# Designing an antibody against an archaeal cupin

Our target is a cupin domain-containing protein from Archaea: MITRAVDTKTVKVTNKITRRMVVCGQKCQIIEFVLEKGAVIPAHRHPHEQIGYVQKGKLKMLIDGQISILTQGDGYWIEPNVEHEVEVLEDSIAIDVFSPPREDFKT

Our starting antibody Fv, numbered sequentially along each chain, is: VH: EVKLEESGGGLVQAGGSMKLSCVASGFKFKYWAINWVRQSPEKGLEWVAEIAAKSEDSATHYAESVKGRFSISRDDSRSTVYLQMNNLRAEDTGIYYCTRQRDWPNPAMAYWGQGTSVTVSS VL: DIVLTQSPASLAVSPGQRATISCRPSESLLEDGRNNLNWFQQKPGQPPKLLIYAGSRLQSGVPARFTGSGSGTDFSLNIHPMEEDDIAMYFCQQDNQYPYTFGGGTKLEIK

Co-folded model of the target and the binder:
Amino acid sequence: MITRAVDTKTVKVTNKITRRMVVCGQKCQIIEFVLEKGAVIPAHRHPHEQIGYVQKGKLKMLIDGQISILTQGDGYWIEPNVEHEVEVLEDSIAIDVFSPPREDFKT
Amino acid sequence: EVKLEESGGGLVQAGGSMKLSCVASGFKFKYWAINWVRQSPEKGLEWVAEIAAKSEDSATHYAESVKGRFSISRDDSRSTVYLQMNNLRAEDTGIYYCTRQRDWPNPAMAYWGQGTSVTVSS
Amino acid sequence: DIVLTQSPASLAVSPGQRATISCRPSESLLEDGRNNLNWFQQKPGQPPKLLIYAGSRLQSGVPARFTGSGSGTDFSLNIHPMEEDDIAMYFCQQDNQYPYTFGGGTKLEIK
Repeated sequence: MITRAVDTKTVKVTNKITRRMVVCGQKCQIIEFVLEKGAVIPAHRHPHEQIGYVQKGKLKMLIDGQISILTQGDGYWIEPNVEHEVEVLEDSIAIDVFSPPREDFKT
Repeated sequence: EVKLEESGGGLVQAGGSMKLSCVASGFKFKYWAINWVRQSPEKGLEWVAEIAAKSEDSATHYAESVKGRFSISRDDSRSTVYLQMNNLRAEDTGIYYCTRQRDWPNPAMAYWGQGTSVTVSS
Repeated sequence: DIVLTQSPASLAVSPGQRATISCRPSESLLEDGRNNLNWFQQKPGQPPKLLIYAGSRLQSGVPARFTGSGSGTDFSLNIHPMEEDDIAMYFCQQDNQYPYTFGGGTKLEIK
């Protein structure tokens, strides 16, 4: 099944963060996050495994106590229930894959 | 463990002032919005005010019933939110709770303090 | 302001039976596919405890006998099977827009 970008919905998460569910399968889900400079995704955890990469911009990521600065093309792996936090250093786009799909992101 | 502890309540005369504190621990306080919610037998649960995280420019919002009389502020270095209450009325009597949302990005108020009691005598 | 009308104000249910509490917002709480309606339980001397968020999502640590349903302007909290531990006040609350508002509450008792 093909999902066309024009048929997807952008959802405002905060004033500085939007998300778009690109596609959702039975075991995997792709989410696009558009992140304005200065946004913060505060420390949190979830049972869903998360893999992603920075399509554009610059992010400061804290994953399980370790800080990394990521730019275009850099990837990250967040194991289930690992605490993570993101500070947006430049206007960014991140592509994240969740397994299993996050029910709260299906719309 | 996320913890919130309110203090500063007590008895106050109508027209008086009182300042409540909410001390937080167990999370990076500066990245989280904090709300005040009050409760009385007559009016039930009422949202009072919110102060957003520093990353959201610490924006404030107030219930209409307290606008102009109450002021919410935060001191991120002390992990503390304050509620300055001026020109108090009998209807401000109640238990005041501070709250934080559940895990990002959901705004639902999952974490509550034990509350502090405010009594406004006429 | 969005008014949340809860019914009934008081409800008595036998153990093992179903309790149903209604919440009717004055405006739709459905925004961007999400229902911005939460349910809280409150026992005497305690702060409110979150049970259900986003209309139907079960909060961590809450027993599965609690279910939230509905959409838009018509929501329900179901408790089945009813247990003695569920004796409490129940409130719906919206976080769709400022000012956030609560329903008037429903007292749930054992019949």

Nothing here has been measured for binding, and every structure and outcome you will see is a computed prediction.

## The CDR-H3 tryptophan and the surrounding rim

We begin with heavy W104Y, which is predicted to be strongly deleterious. The tryptophan, in CDR-H3, lies against a largely hydrophobic patch formed by target V13, I17, I41, P42 and H44. With tyrosine, the model cannot place the antibody reliably. A smaller ring with a polar hydroxyl may cover that patch less well, and we keep the starting design.

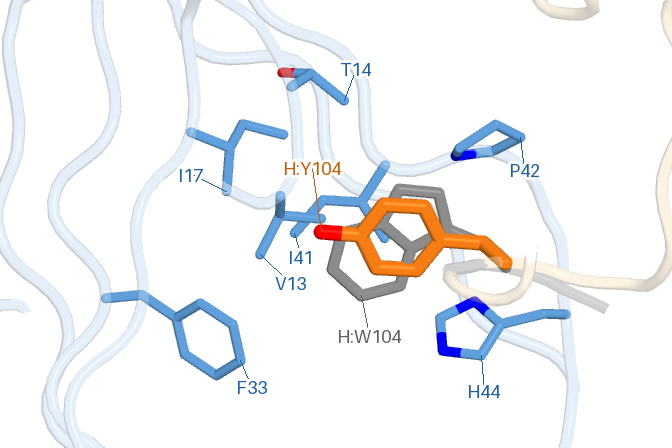
Heavy W104Y is shown with the old side chain in gray, the new one in orange, and target residues including V13, I17, I41, P42 and H44 in blue. These views use one predicted model apiece and draw its polar contacts as dashes; only those that persist from model to model count as bonds in the text.

Heavy E56Q + light R57I is also predicted to be strongly deleterious. Heavy E56, in CDR-H2, only grazes target T14, N15 and K16, and light R57, in CDR-L2, only grazes target E103 and D104. The variant has no dependable binding mode. Each mutation removes a charge near an opposite one, which could matter, but such faint contacts hardly explain so large a loss.

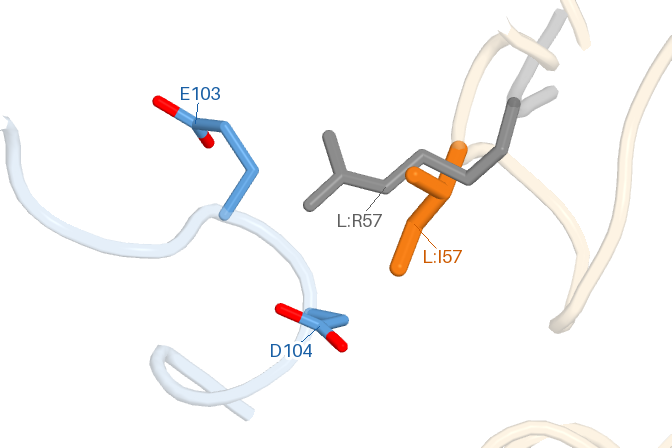
Light R57I is shown beside target E103 and D104.

## The CDR-H1, CDR-H2 and CDR-L1 contacts

Now take heavy Y31W + I34M, a CDR-H1 pair that is predicted to be beneficial. Heavy Y31 touches target V40, P42 and E85, while the tryptophan keeps V40 and P42 and lets go of E85. Heavy position 34 has no lasting contact with the target in either form. A broader ring plausibly suits the nonpolar valine and proline, though we cannot separate the two mutations. Both go forward in what is now the best design so far.

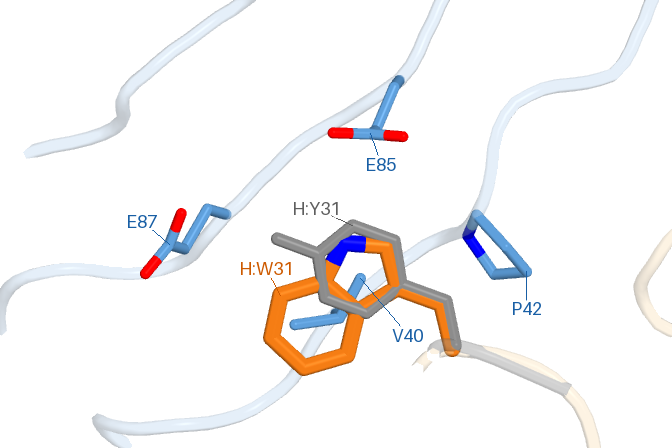
Heavy Y31W is shown with target V40, P42, E85 and E87.

On that background, heavy D57E is predicted to be beneficial. The CDR-H2 aspartate only brushes target K16, whereas the glutamate forms a salt bridge with it. The charge is unchanged, so the likely explanation is reach: one more methylene brings the carboxylate to the lysine. We carry this mutation forward too.

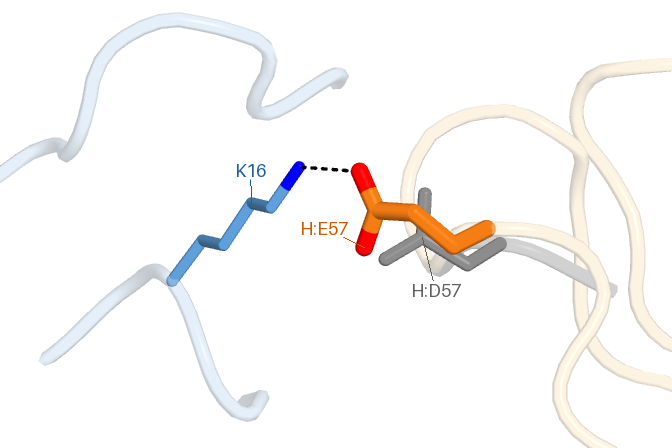
Heavy D57E is shown next to target K16.

For heavy S55R + heavy E56R + light D32T, the prediction is strongly deleterious. Look at what these residues do beforehand. Heavy S55 makes a backbone hydrogen bond to target K16 and rests against V40, and heavy E56 hydrogen-bonds to target T14. Light D32, in CDR-L1, touches target K9 and V11, with a salt bridge to K9 and a backbone hydrogen bond to T107. After the mutations, the complex is too uncertain to read. Arginines near one target lysine, and a lost acid beside another, may both be costly.

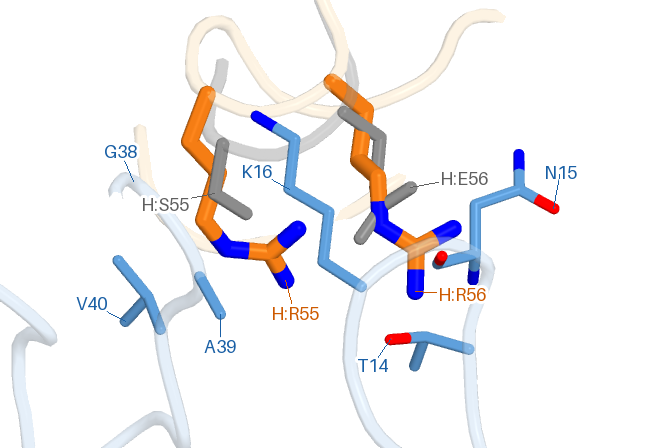
Heavy S55R + E56R is overlaid on the earlier design's pose, near target T14, N15, K16 and V40.

The next design, heavy E57I + light G33F + light R57K, is predicted to be strongly deleterious, again with no trustworthy placement. Isoleucine cannot maintain heavy E57's salt bridge to target K16. Phenylalanine adds bulk where light G33 skims target K9 and T107, and lysine replaces an arginine that now leans on target D104. Any of these could be responsible, and none is kept.

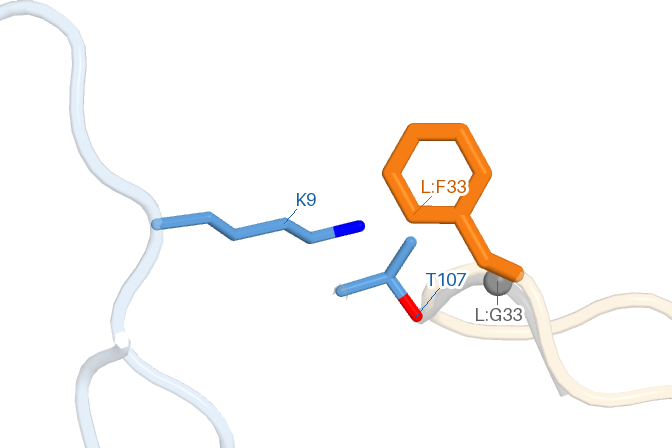
Light G33F is overlaid on the earlier design's pose, beside target K9 and T107.

## CDR-H3 and the edges of the site

Heavy K28G + E57Y + P105N is predicted to be deleterious. Glycine gives up the CDR-H1 lysine's packing and salt bridge with target E85, and tyrosine reduces the salt bridge with target K16 to a passing touch. The asparagine keeps the proline's contact with target F105 and adds hydrogen bonds to target R19 and the backbone of D104.

Elsewhere, heavy W31 and W104 gain packing, but heavy D103 approaches the like-charged target D104. Heavy E56 also loses its bond to target T14, and light D32 its bridge to target K9. The lost charge pairs seem to outweigh the gains, so we set this design aside.

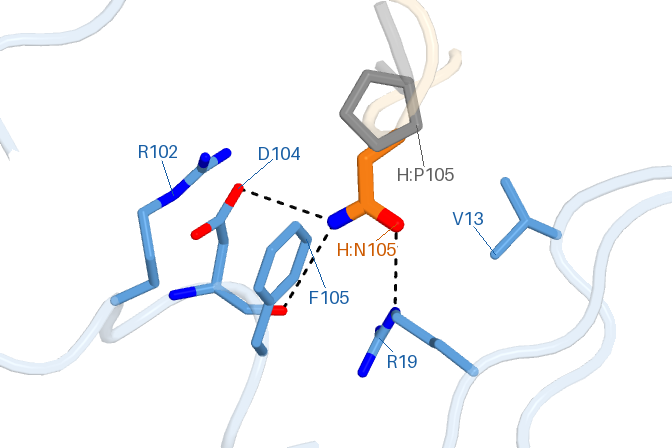
Heavy P105N is shown with target R19, D104 and F105.

Heavy M109L, at the base of CDR-H3, is predicted to be neutral. Neither side chain makes sustained contact with the target, so exchanging one hydrophobic residue for another presumably changes little. The methionine stays.

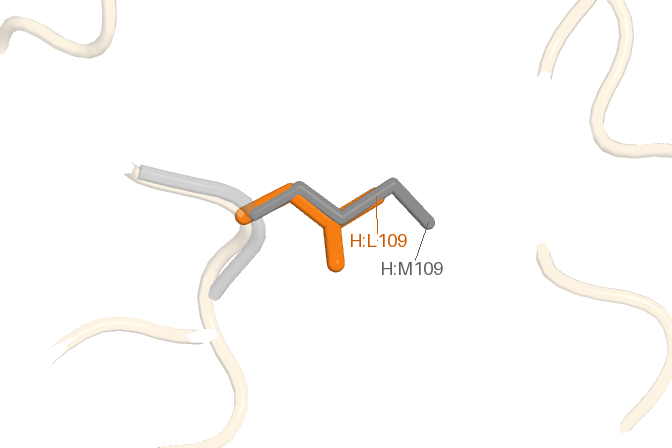
Heavy M109L is shown with no target residue close enough to draw.

With heavy S55R + heavy D103E + light R57P, we get a design predicted to be strongly deleterious, and its binding mode is unresolved. Arginine again replaces the compact serine beside target K16 and V40. Heavy D103 has only a marginal contact with target R45, while proline removes the light-chain arginine that meets target D104 and constrains the CDR-L2 backbone. Crowding at heavy 55 is plausible, but this design does not isolate it.

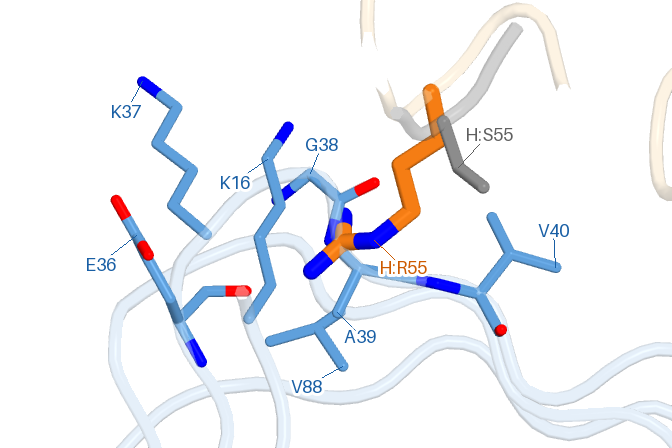
Heavy S55R is overlaid on the earlier design's pose, near target K16, G38, A39 and V40.

Light E31K is predicted to be neutral. This CDR-L1 position has no persistent contact with the target before or after, which may be why even a charge reversal is tolerated. The best design so far is unchanged.

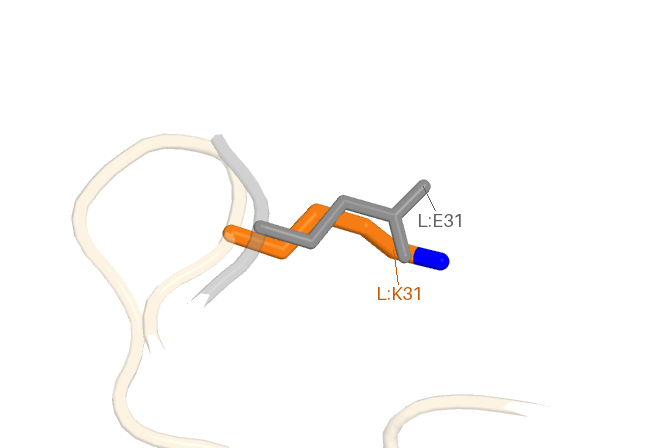
Light E31K is shown with no target residue within drawing range.

Heavy P105D + heavy N106E + light E31K is predicted to be beneficial, and all three go forward. Heavy position 105 exchanges its contact with target F105 for a place near target D104, acid beside acid. The other two positions stay clear of the target, while heavy W31 gains packing against target P42. These contacts do not readily explain the improvement. Since light E31K is neutral alone, the CDR-H3 pair is the likelier source, perhaps through a change in loop shape.

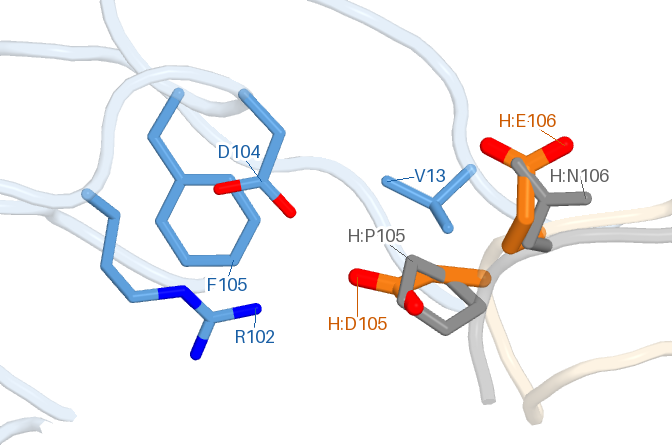
Heavy P105D + N106E is shown with target V13, R102, D104 and F105.

## CDR-H2 against target K16 and V40

Heavy S55Y + light G33S is predicted to be strongly deleterious, despite several new contacts. The tyrosine retains the backbone bond to target K16 and the contact with V40, and it adds packing against A39 and a hydrogen bond to the V40 backbone. Light S33 hydrogen-bonds to target K9, where the glycine merely skirted T107. Heavy W31 reaches target E87, and light R57 reaches target E103. But heavy E57 loses its salt bridge to target K16, perhaps because the bulky ring shifts CDR-H2. Notice that more contacts need not make a better design.

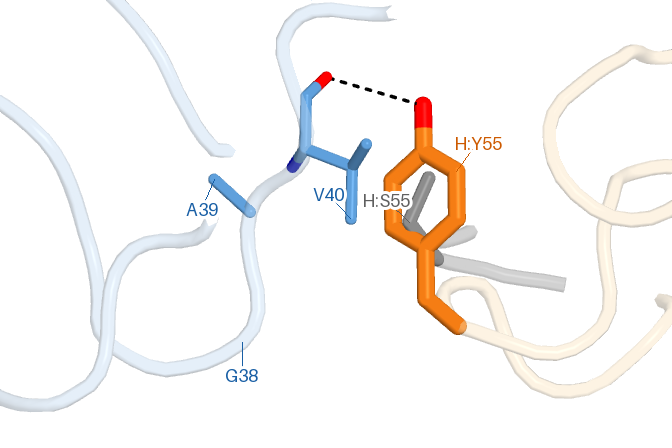
Heavy S55Y is shown beside target G38, A39 and V40.

Going smaller, heavy S55G is predicted to be deleterious. The backbone bond to target K16 survives, but the contact with V40 disappears, and glycine may also loosen the loop. Serine seems large enough to touch V40 without crowding it, so we keep it.

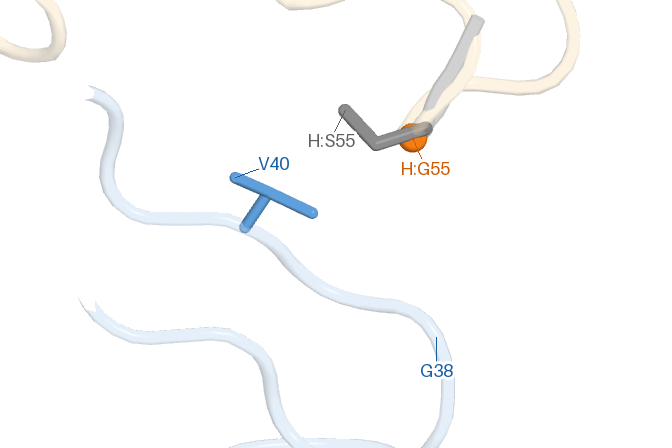
Heavy S55G is shown beside target G38 and V40.

## The aromatic center and its neighbors

The combination heavy W32F + D103F + D105E is predicted to be strongly deleterious. At heavy 32, in CDR-H1, phenylalanine still touches target P42. Heavy E105 now presses against target D104, with the like charges still close. Heavy position 103 goes from grazing target H44 to lying against T14, I41 and P42.

Meanwhile, heavy W104 loses target I17, P42 and H44 and picks up F105, and heavy W31 gains target I41 and E85. The new ring at heavy 103 may be displacing the central tryptophan from its patch.

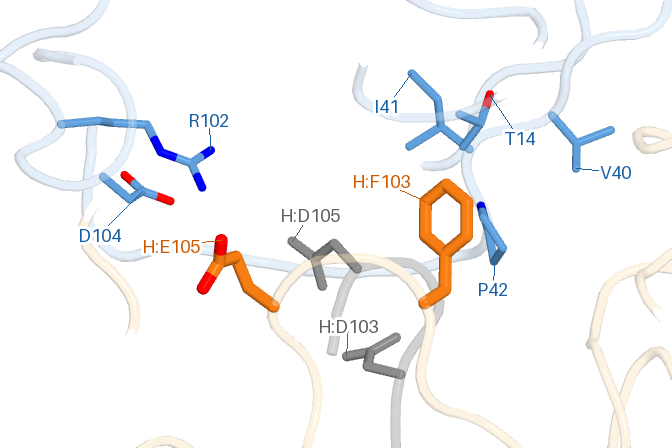
Heavy D105E + D103F is shown with the old binder overlaid on the new pose, near target T14, I41, P42 and D104.

Heavy K28Y + D103N + D105E is likewise predicted to be strongly deleterious. Tyrosine loses the lysine's packing and salt bridge with target E85, and heavy N103 stays as marginal to target H44 as the aspartate. Heavy E105 gains a salt bridge to target R102 and a contact with F105, but remains near the acidic D104. Both replacements of heavy K28 lose E85 and appear in poorer designs, which suggests that this charge pair matters. However, heavy D105E also appears in two poorer designs and may share the blame.

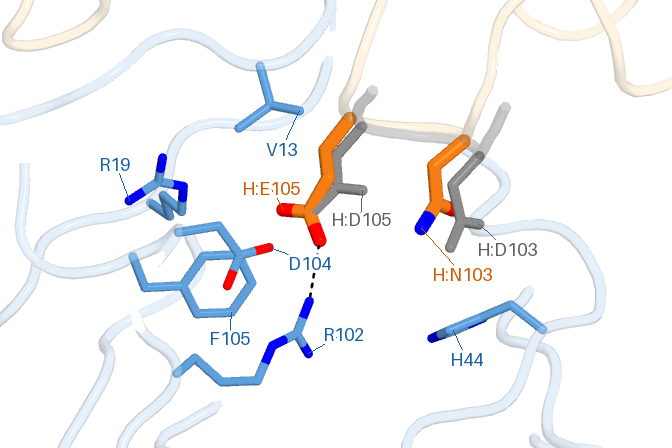
Heavy D105E + D103N is shown with target H44, R102, D104 and F105.

We return to heavy W104Y, now in the best design so far, where it is predicted to be deleterious. This time the tyrosine has a readable position, touching the same target V13, I17, I41, P42 and H44 as the tryptophan. The residues contacted therefore do not explain the loss. The larger indole probably covers them more fully, which fits the result on both backgrounds.

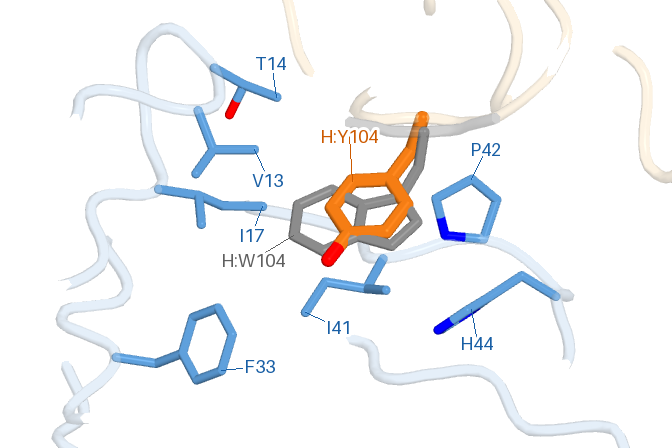
Heavy W104Y is shown among target V13, I17, I41, P42 and H44.

Heavy D105V is predicted to be neutral. Valine removes the like-charge pairing with target D104 and nestles against target V13 and F105. Heavy W104 adds a hydrogen bond to target H44, and light R57 gains contact with target E103. These apparent improvements bring no net gain, suggesting that the position tolerates quite different chemistry. We retain the aspartate.

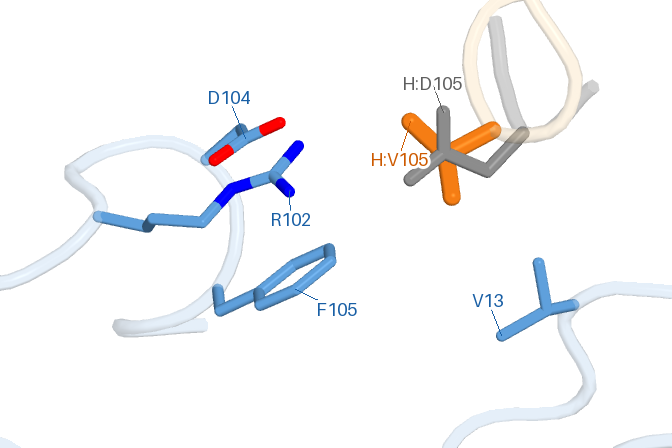
Heavy D105V is shown with target V13, R102, D104 and F105.

Heavy W32F + heavy E56I + light D32G is predicted to be strongly deleterious, leaving the model unsure where the antibody sits. The mutations shrink the ring against target P42, remove the glutamate that now hydrogen-bonds to target N15, and delete the side chain beside target V11. Several supports may be weakened together, and we cannot say which matters most.

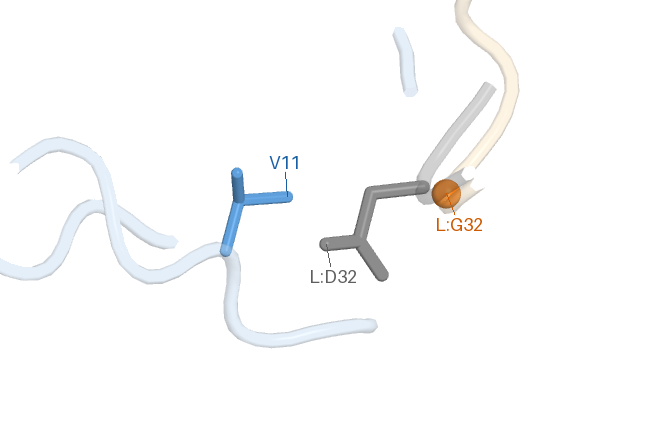
Light D32G is overlaid on the earlier design's pose, next to target V11.

## The whole interface

The best design overall carries heavy Y31W + I34M + D57E + P105D + N106E and light E31K. It is predicted to be a large improvement on the start, with a confidently modelled interface.

Its sequence is: VH: EVKLEESGGGLVQAGGSMKLSCVASGFKFKWWAMNWVRQSPEKGLEWVAEIAAKSEESATHYAESVKGRFSISRDDSRSTVYLQMNNLRAEDTGIYYCTRQRDWDEPAMAYWGQGTSVTVSS VL: DIVLTQSPASLAVSPGQRATISCRPSESLLKDGRNNLNWFQQKPGQPPKLLIYAGSRLQSGVPARFTGSGSGTDFSLNIHPMEEDDIAMYFCQQDNQYPYTFGGGTKLEIK

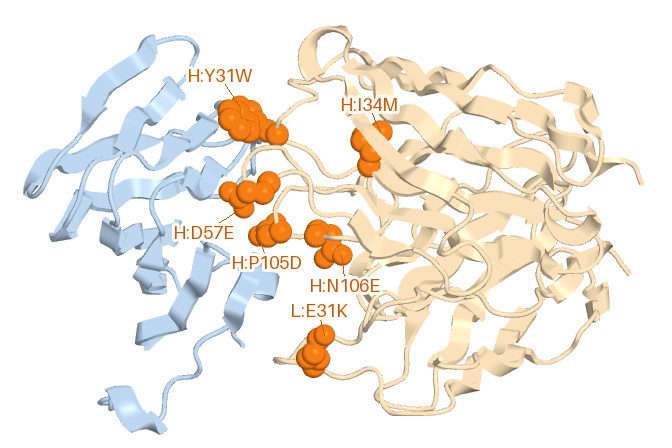
The final complex is shown with the target in pale blue, the antibody in pale orange, and side chains that differ from the start as orange spheres.

So what does this target want? The predictions favor large aromatic rings at the center: tryptophan at heavy 104 over target V13, I17, I41, P42 and H44, supported by tryptophans at heavy 31 and 32 around target V40 and P42. Beside them, they favor a small serine at heavy 55 and a glutamate at heavy 57, long enough to reach target K16.

At the rim, they favor keeping heavy K28 for target E85, heavy E56 for target N15, light D32 near target V11, and light R57 for target E103 and D104. This evidence is weaker, because each is changed only alongside other mutations. Heavy 105 accepts aspartate or valine, and heavy 109 and light 31 tolerate the swaps tried.

The predictions argue against shrinking heavy W104 or stripping the side chain from heavy 55. More tentatively, they argue against bulk at heavy 55 or 103, and against buying new contacts at the cost of the central tryptophan's fit or the salt bridges to target K16 and E85.